Student: The target is Gp45, and the binder is an antibody Fv. The site is a mostly helical surface with a short stretch of loop.

Target sequence: MSLIKDAVTEAGGATVVATAFGISRISIYEWIDKGRVPEKRVLPLARLTNWKFTPHQLAPALYPNPRDGLPA

Starting design: VH: QVQLVQSGAEVKKPGASVKVSCKAFGYTFTKSIIHWVRQAPGQGLEWVGYIIIDDGRTNYAQKFQGRVTMTRDTSISTAYMELSRLRSDDTAVYYCARDEQGRPGYDIWGQGTMVTVSS VL: DIQMTQSPSSVSASVGDRVTIACRASESSGISVNWYQQRPGKAPQLLIYANNFLQSGVPSRFSGSGSGTDFTLTINSLQPEDFATYYCQQDFYKSYTFGGGTKLEIK

Predicted starting complex, target first:
């Protein structure tokens, strides 16, 4: 199971995430298949997991330090 | 009125193939996903796979990989499921069902197509 | 594939009773669950989608709940038309598996 699938699961599943973002749940399934979250969705997805999955874990190239994007 | 209308019952011998059609009415066909679900006599529901109507991409249950092909013809708003190398345990009612992507669950179902596989 | 274990396989109840049907997923993978009603000889009908959202036109006596691996459908104050078979379905990434069904019969 990919890290992105685990994060989506933690956030409440593809339907919950898709509803929160106003997009199709098929898009969420494609993120899981490709192993990549779109740049603009990384921080919002991390927030939906209550930071159990960090921006660094989801997109280390964009958030190179382990605490990047976390709340203070 | 929104509906899915399926082709008629089929009787096949083991080893043959069957192709079931599912014609959509009353909605924008290209904005949907069509799932196929079967139900053997006296048994529960079994998901077979889906096709994304807009671009033709498919996903099949592992059990059917290599035996099922799902296609569509958008010019006549029709989806198809073809199952090959039929065997007696493929005897079932085959349903097509609509998934609108923005709301999960299948809100519209076809009437079902009985496929009987017997010697 | 995620297995969906549905219980009970059958239940006998009277008009006016409250019935709860359970569905358990073999793993917690962020799934959501849809619930369907099927009357004999008919195609299934959607009742609940995404765990707890009521499909349009479905009476409010139907409700869904649950998360993780454990999901329930509750029917409050059974009506004669509610005697049917009920299925849960997992809706998550390439896996749309159904539970084995629960036949609800009149007592």
């Amino acid at each position: 199971m990919s890290l992105i699938k685990d994060a989506v699961t933690e956030a409440g599943g593809a339907t919950v995430v898709a509803t929160a973002f106003g997009i199709s749940r098929i898009s969420i399934y494609e993120w899981i298949d490709k192993g990549r979250v779109p740049e603009k969705r990384v921080l919002p997805l991390a927030r939906l997991t209550n930071w159990k999955f960090t921006p660094h874990q989801l997109a280390p190239a964009l958030y190179p330090n382990p605490r990047d994007g976390l709340p203070a | 009125q929104v509906q899915l209308v399926q082709s008629g019952a089929e009787v096949k011998k083991p080893g043959a193939s069957v192709k079931v059609s599912c014609k959509a009415f009353g909605y924008t066909f290209t904005k949907s996903i069509i799932h196929w679900v079967r139900q053997a006599p006296g048994q529960g529901l079994e998901w077979v796979g889906y096709i994304i109507i807009d671009d033709g991409r498919t996903n099949y249950a592992q059990k059917f990989q290599g035996r099922v092909t799902m296609t569509r013809d958008t010019s006549i708003s029709t989806a198809y499921m073809e199952l090959s190398r039929l065997r007696s345990d493929d005897t079932a009612v085959y349903y097509c069902a609509r998934d609108e992507q923005g709301r999960p669950g299948y809100d519209i179902w076809g009437q079902g197509t009985m496929v009987t596989v017997s010697s | 594939d995620i297995q969906m274990t549905q219980s009970p396989s059958s239940v006998s109840a009277s008009v006016g009773d409250r019935v709860t049907i359970a569905c358990r997923a073999s793993e917690s993978s962020g799934i959501s669950v849809n619930w369907y009603q099927q009357r004999p000889g008919k195609a299934p009908q959607l009742l609940i989608y995404a765990n707890n959202f009521l499909q349009s036109g479905v009476p409010s006596r139907f409700s869904g709940s649950g998360s993780g691996t454990d999901f329930t459908l509750t029917i409050n104050s059974l009506q004669p038309e509610d005697f049917a078979t009920y299925y849960c379905q997992q809706d998550f990434y390439k896996s749309y598996t159904f539970g084995g069904g629960t036949k609800l019969e009149i007592k």

How do the two meet?

Tutor: Every structure and binding outcome here is computed rather than measured. Numbering runs sequentially along each chain, without an antibody scheme. The site includes target K5, T9 and T15 in helices, S24 in a loop, and a helical stretch carrying R25, I26, Y29, E30, I32 and D33. The starting design is our first reference, and a substitution carries forward only when it improves the prediction.

Student: Does F to R at light-chain position 92 reduce binding to the target?

Tutor: Yes, it reduces predicted binding. In CDR-L3, F92 rests against target K5, Y29 and I32. The arginine design cannot be placed reliably, so its contacts are unknown. A positive charge plausibly suits this largely nonpolar patch poorly, especially beside a lysine.

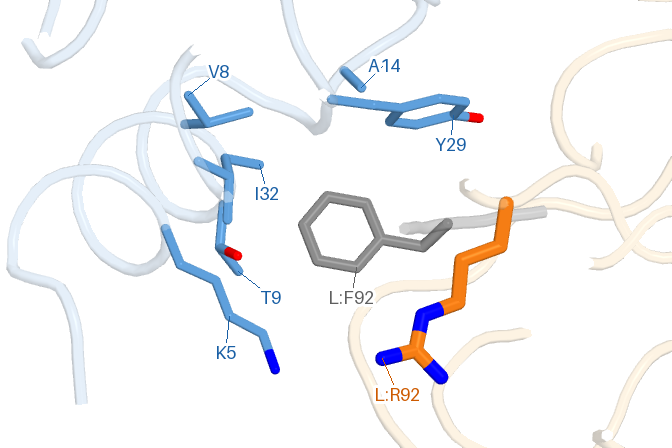
F to R at light-chain position 92, with the old side chain gray, the new one orange, and target residues including K5, Y29 and I32 blue. Here and below, any dashes link polar atoms that lie close in one sampled model; the discussion ignores those that don't recur across predictions.

Student: Before I order E to M at light-chain position 27, does it hurt binding?

Tutor: No, it is predicted to be essentially neutral. Neither glutamate nor methionine keeps a contact with the target from this CDR-L1 position, which probably explains why removing the charge matters little.

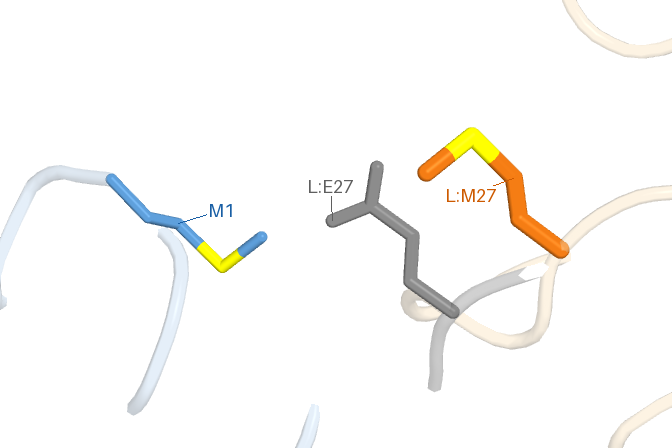
E to M at light-chain position 27, with target M1.

Student: Briefly, what does E to F at light-chain position 27 do to binding?

Tutor: It has no appreciable predicted effect. The ring just grazes target K5, where glutamate has no lasting contact. So light a touch seems to add little, and E27 stays.

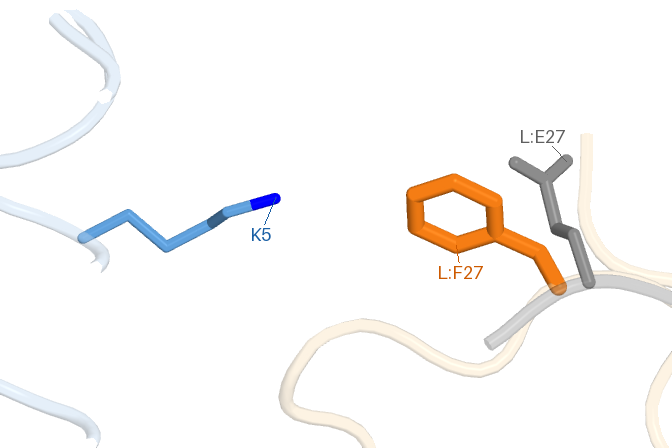
E to F at light-chain position 27, with target K5 and the old binder overlaid on the new pose.

Student: Consider Q to A at light-chain position 55. Does it raise, lower or preserve binding?

Tutor: It preserves it in the model. This CDR-L2 position engages the target with neither side chain, so the reference is unchanged.

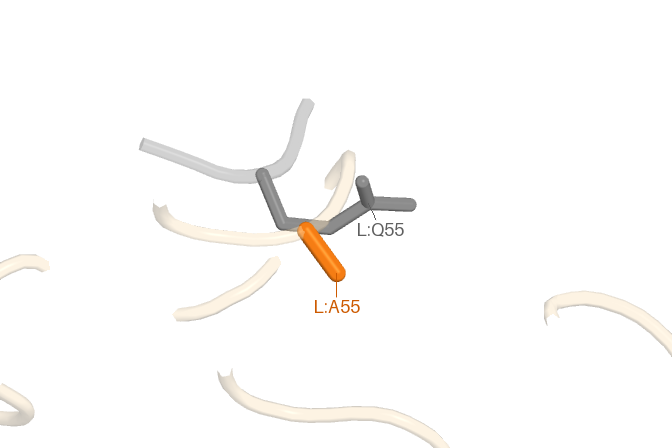
Q to A at light-chain position 55, with no target residue near enough to draw.

Student: Does Q to G at heavy-chain position 101 reduce binding?

Tutor: No, it increases predicted binding. Q101, in CDR-H3, lies against target S24. Glycine instead makes backbone hydrogen bonds to target S24 and R25, including one directly to the R25 backbone. Its small size and flexibility may let the loop settle where the main chain can bond. This design becomes the reference.

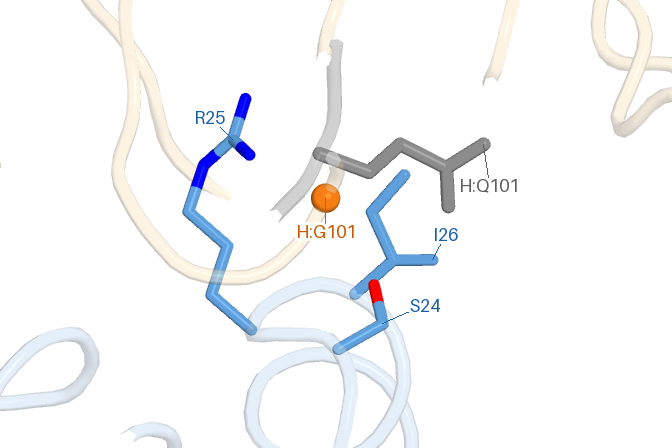
Q to G at heavy-chain position 101, with target S24, R25 and I26.

Student: Before I to S at heavy-chain position 33 goes on the order sheet, does it hurt binding?

Tutor: Yes, modelled binding suffers. This CDR-H1 isoleucine sits against target I26, which the small, polar serine scarcely reaches. The likely cost is lost hydrophobic packing.

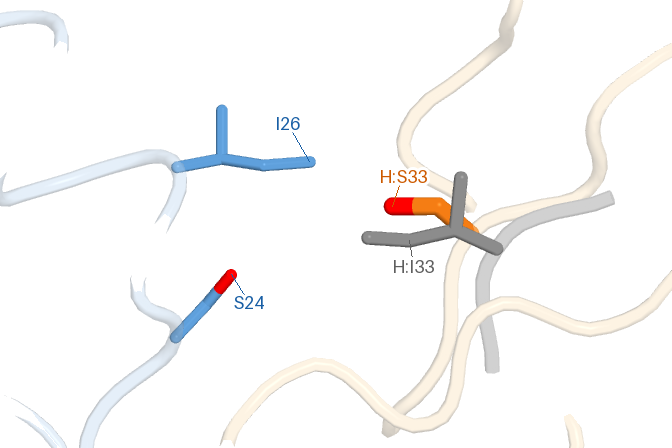
I to S at heavy-chain position 33, with target S24 and I26.

Student: In brief, how does Y to W at light-chain position 93 affect binding?

Tutor: The prediction hardly moves. In the current reference, Y93 in CDR-L3 contacts target Y29 and D33. Tryptophan adds target E30, but light-chain F92 loses target K5, and light-chain K94 loses its salt bridge to target D33. The gain and losses may cancel, and tyrosine stays.

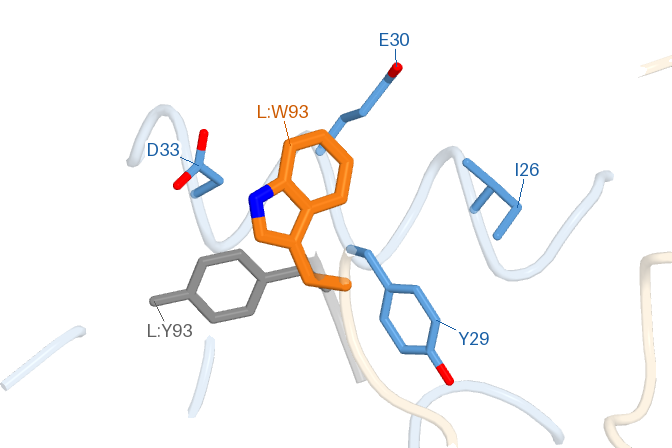
Y to W at light-chain position 93, with target I26, Y29, E30 and D33.

Student: Take R to Q at heavy-chain position 103. Is binding raised, lowered or preserved?

Tutor: Preserved, by the prediction. Either residue at this CDR-H3 position makes a backbone hydrogen bond to target R25, suggesting that the binder needs no positive charge here. The reference keeps R103.

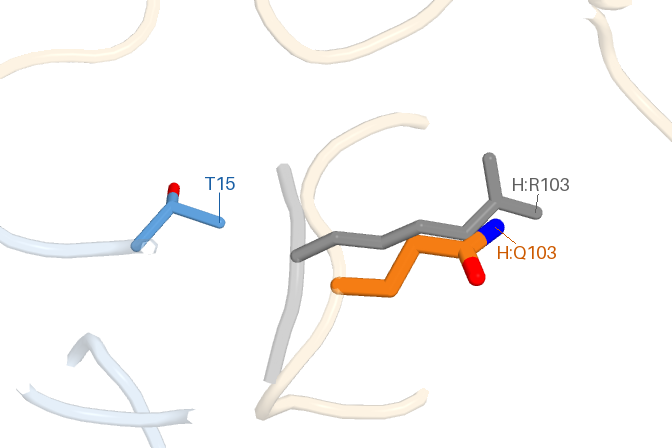
R to Q at heavy-chain position 103, with target T15.

Student: Does F to Y at light-chain position 92 reduce binding?

Tutor: No, predicted binding holds. Both rings lie against target K5 and Y29. Given the arginine result, an uncharged aromatic surface seems to be what suits this spot. The hydroxyl brings no evident benefit, so F92 remains.

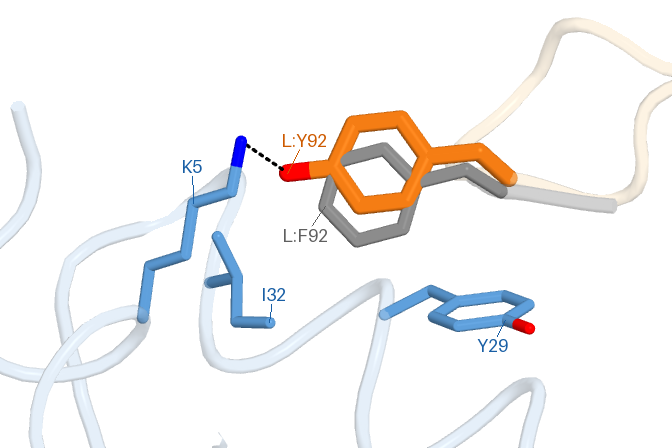
F to Y at light-chain position 92, with target K5, Y29 and I32.

Student: Before I order Y to M at light-chain position 93, does it hurt binding?

Tutor: No, it is actually predicted to help. Methionine keeps the contacts with target Y29 and D33 and also reaches I32, although light-chain K94 loses its salt bridge to target D33. A flexible, nonpolar side chain may fit this helical surface better than a rigid ring. The reference now carries heavy-chain G101 and light-chain M93.

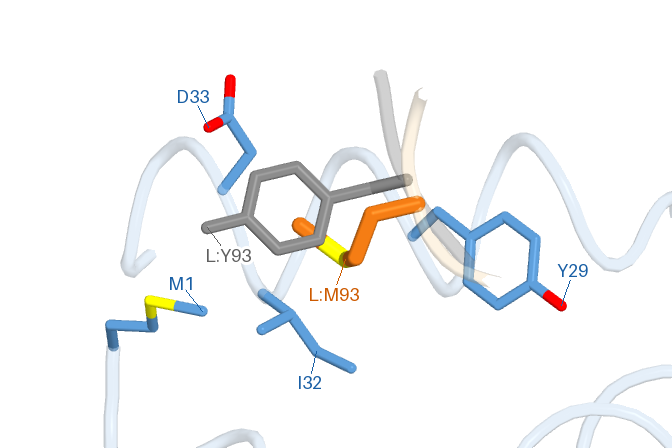
Y to M at light-chain position 93, with target M1, Y29, I32 and D33.

Student: Briefly, what about Y to W at heavy-chain position 50?

Tutor: No real effect on computed binding. Y50, in CDR-H2, leans on target I26, and tryptophan does the same. Either ring apparently covers that side chain well enough, so tyrosine stays.

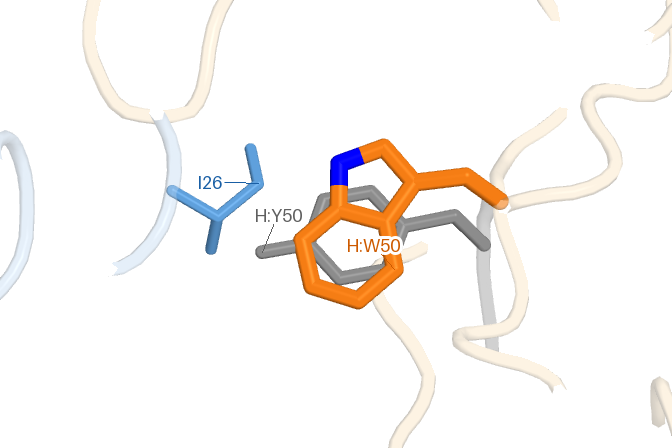
Y to W at heavy-chain position 50, with target I26.

Student: Consider Y to G at heavy-chain position 50. Does it raise, lower or preserve binding?

Tutor: It lowers it in the model. Glycine has no side chain to maintain the contact with target I26. Together with the serine result at heavy-chain position 33, this suggests that target I26 needs substantial nonpolar cover.

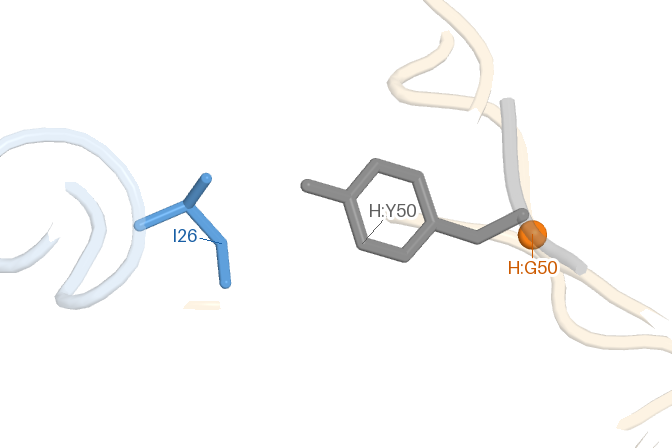
Y to G at heavy-chain position 50, with target I26.

Student: Does M to F at light-chain position 93 reduce binding?

Tutor: Yes, predicted binding falls. Phenylalanine still meets target Y29 and D33 but misses I32. Being hydrophobic is apparently not enough here, and shape probably matters too.

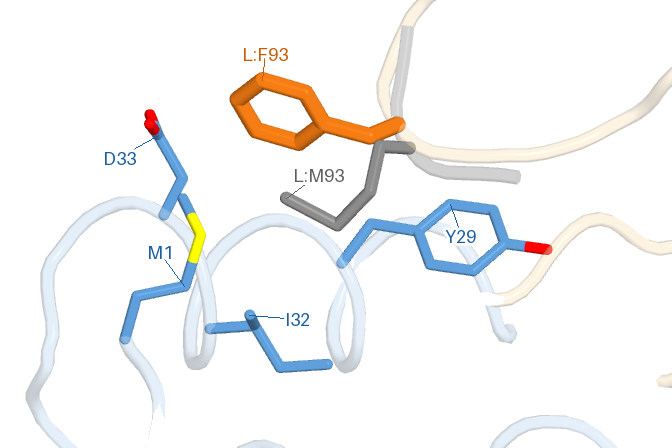
M to F at light-chain position 93, with target M1, Y29, I32 and D33.

Student: Before I add R to W at heavy-chain position 103 to the order, does it hurt binding?

Tutor: Yes, binding is expected to suffer. Tryptophan retains the backbone hydrogen bond to target R25 and settles against target T15. Heavy-chain G102 gains a backbone hydrogen bond to that threonine, light-chain K94 regains its salt bridge to target D33, and light-chain Y96 meets target Y29. Meanwhile, heavy-chain G101 loses its bond to target S24, and heavy-chain P104 comes off target T15. The bulky ring may rearrange the loop, but these mixed changes do not clearly explain the decline.

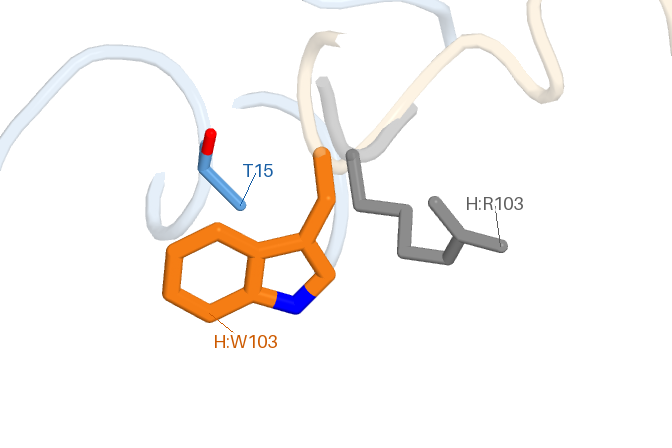
R to W at heavy-chain position 103, with target T15.

Student: In short, what does D to L at heavy-chain position 99 do to binding?

Tutor: It severely impairs predicted binding. D99, in CDR-H3, forms a salt bridge with target R25, which leucine cannot do. The model finds no dependable arrangement for this design, but leaving that arginine short of an acidic partner is a likely cause.

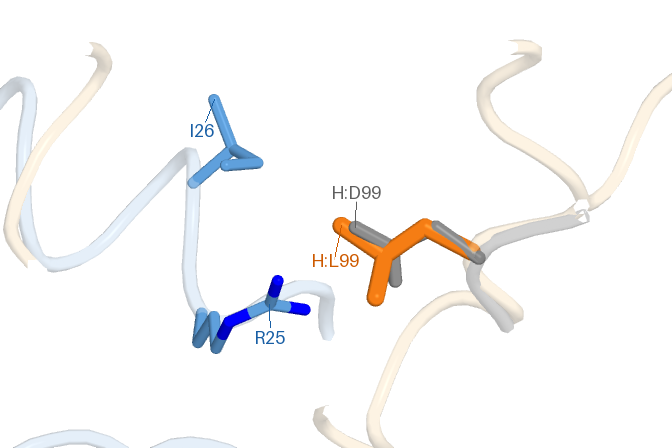
D to L at heavy-chain position 99, overlaid on the earlier design's pose, with target R25 and I26.

Student: Take P to G at heavy-chain position 104. Does binding rise, fall or hold?

Tutor: It rises in the prediction. Proline presses against target T15 and R25, whereas glycine only brushes them. The backbone hydrogen bond from heavy-chain R103 switches from target R25 to T15, and heavy-chain G101 loses its bond to target S24. The contacts alone do not account for the gain, though removing proline's rigid ring may let CDR-H3 sit with less strain. G104 joins the reference.

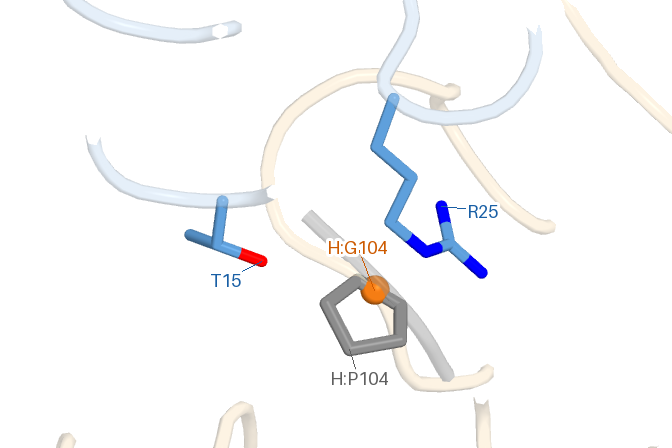
P to G at heavy-chain position 104, with target T15 and R25.

Student: Does M to W at light-chain position 93 reduce binding?

Tutor: Yes, it reduces modelled binding. Tryptophan keeps target Y29 and D33, adding contact with E30 and a hydrogen bond to D33. However, it gives up target I32, and light-chain F92 loses target K5. Tryptophan roughly matches tyrosine in the earlier comparison but trails methionine here, which fits the idea that reaching target I32 matters.

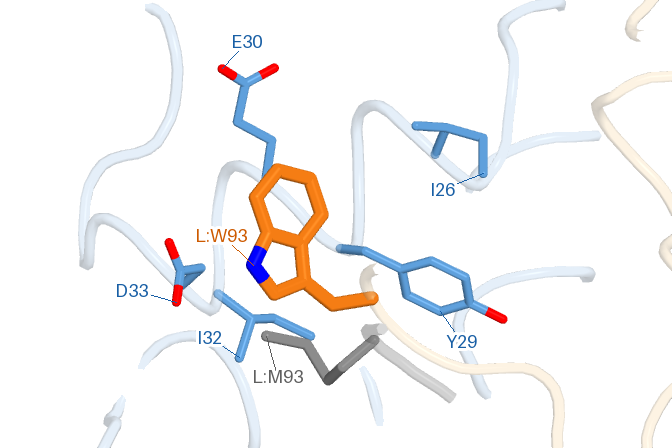
M to W at light-chain position 93, with target I26, Y29, E30, I32 and D33.

Student: Before I order D to K at light-chain position 91, does it hurt binding?

Tutor: Yes, predicted binding suffers badly. D91, in CDR-L3, forms a salt bridge with target R25 and hydrogen bonds with target Y29. The lysine design has no trustworthy placement, so its contacts are uncertain, but reversing the charge probably turns attraction to that arginine into repulsion.

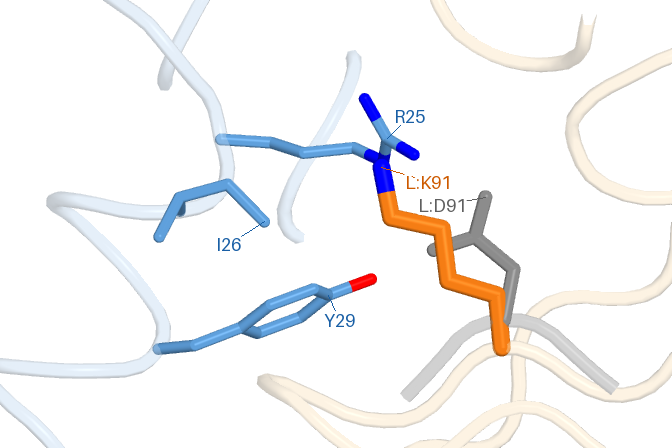
D to K at light-chain position 91, overlaid on the earlier design's pose, with target R25, I26 and Y29.

Student: Which design ranks best overall?

Tutor: The one combining Q to G at heavy-chain position 101, P to G at heavy-chain position 104, and Y to M at light-chain position 93. Its predicted binding is far better than the starting design's, with moderate confidence in the modelled interface.

Final design: VH: QVQLVQSGAEVKKPGASVKVSCKAFGYTFTKSIIHWVRQAPGQGLEWVGYIIIDDGRTNYAQKFQGRVTMTRDTSISTAYMELSRLRSDDTAVYYCARDEGGRGGYDIWGQGTMVTVSS VL: DIQMTQSPSSVSASVGDRVTIACRASESSGISVNWYQQRPGKAPQLLIYANNFLQSGVPSRFSGSGSGTDFTLTINSLQPEDFATYYCQQDFMKSYTFGGGTKLEIK

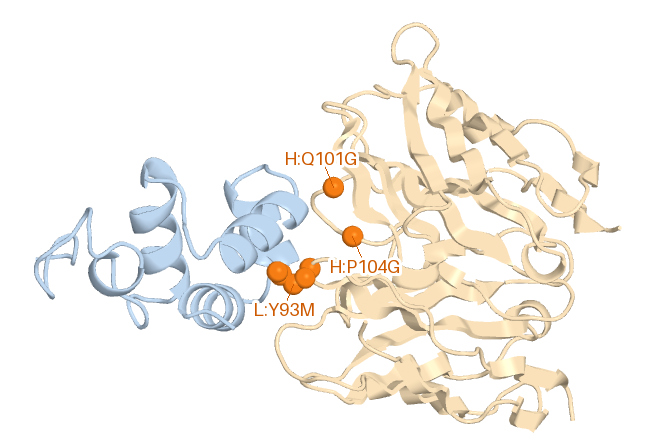
The whole final complex, with the target pale blue, the binder pale orange, and side chains that differ from the start as orange spheres.

Student: So what does this target want from a binder?

Tutor: Above all, the predictions favor acidic partners for target R25, supplied by heavy-chain D99 and light-chain D91. Nearby, they favor glycine at heavy-chain positions 101 and 104, in a loop that bonds to target R25 and T15 through its backbone.

They also favor nonpolar cover for target I26, from isoleucine at heavy-chain position 33 and tyrosine or tryptophan at position 50. Around target Y29, they prefer phenylalanine or tyrosine at light-chain position 92 and methionine at position 93, which also reaches target I32. Heavy-chain R57 pairs with target E30, and light-chain S29 and A50 meet target K5 and T15 respectively, but no design tests their importance. The substitutions at light-chain positions 27 and 55 make little difference.

The predictions argue against removing or reversing the acidic charges beside target R25, shrinking the side chains over target I26, or placing arginine at light-chain position 92. They also disfavor aromatic rings in place of light-chain M93, and tryptophan at heavy-chain position 103, even when the larger side chain brings new contacts.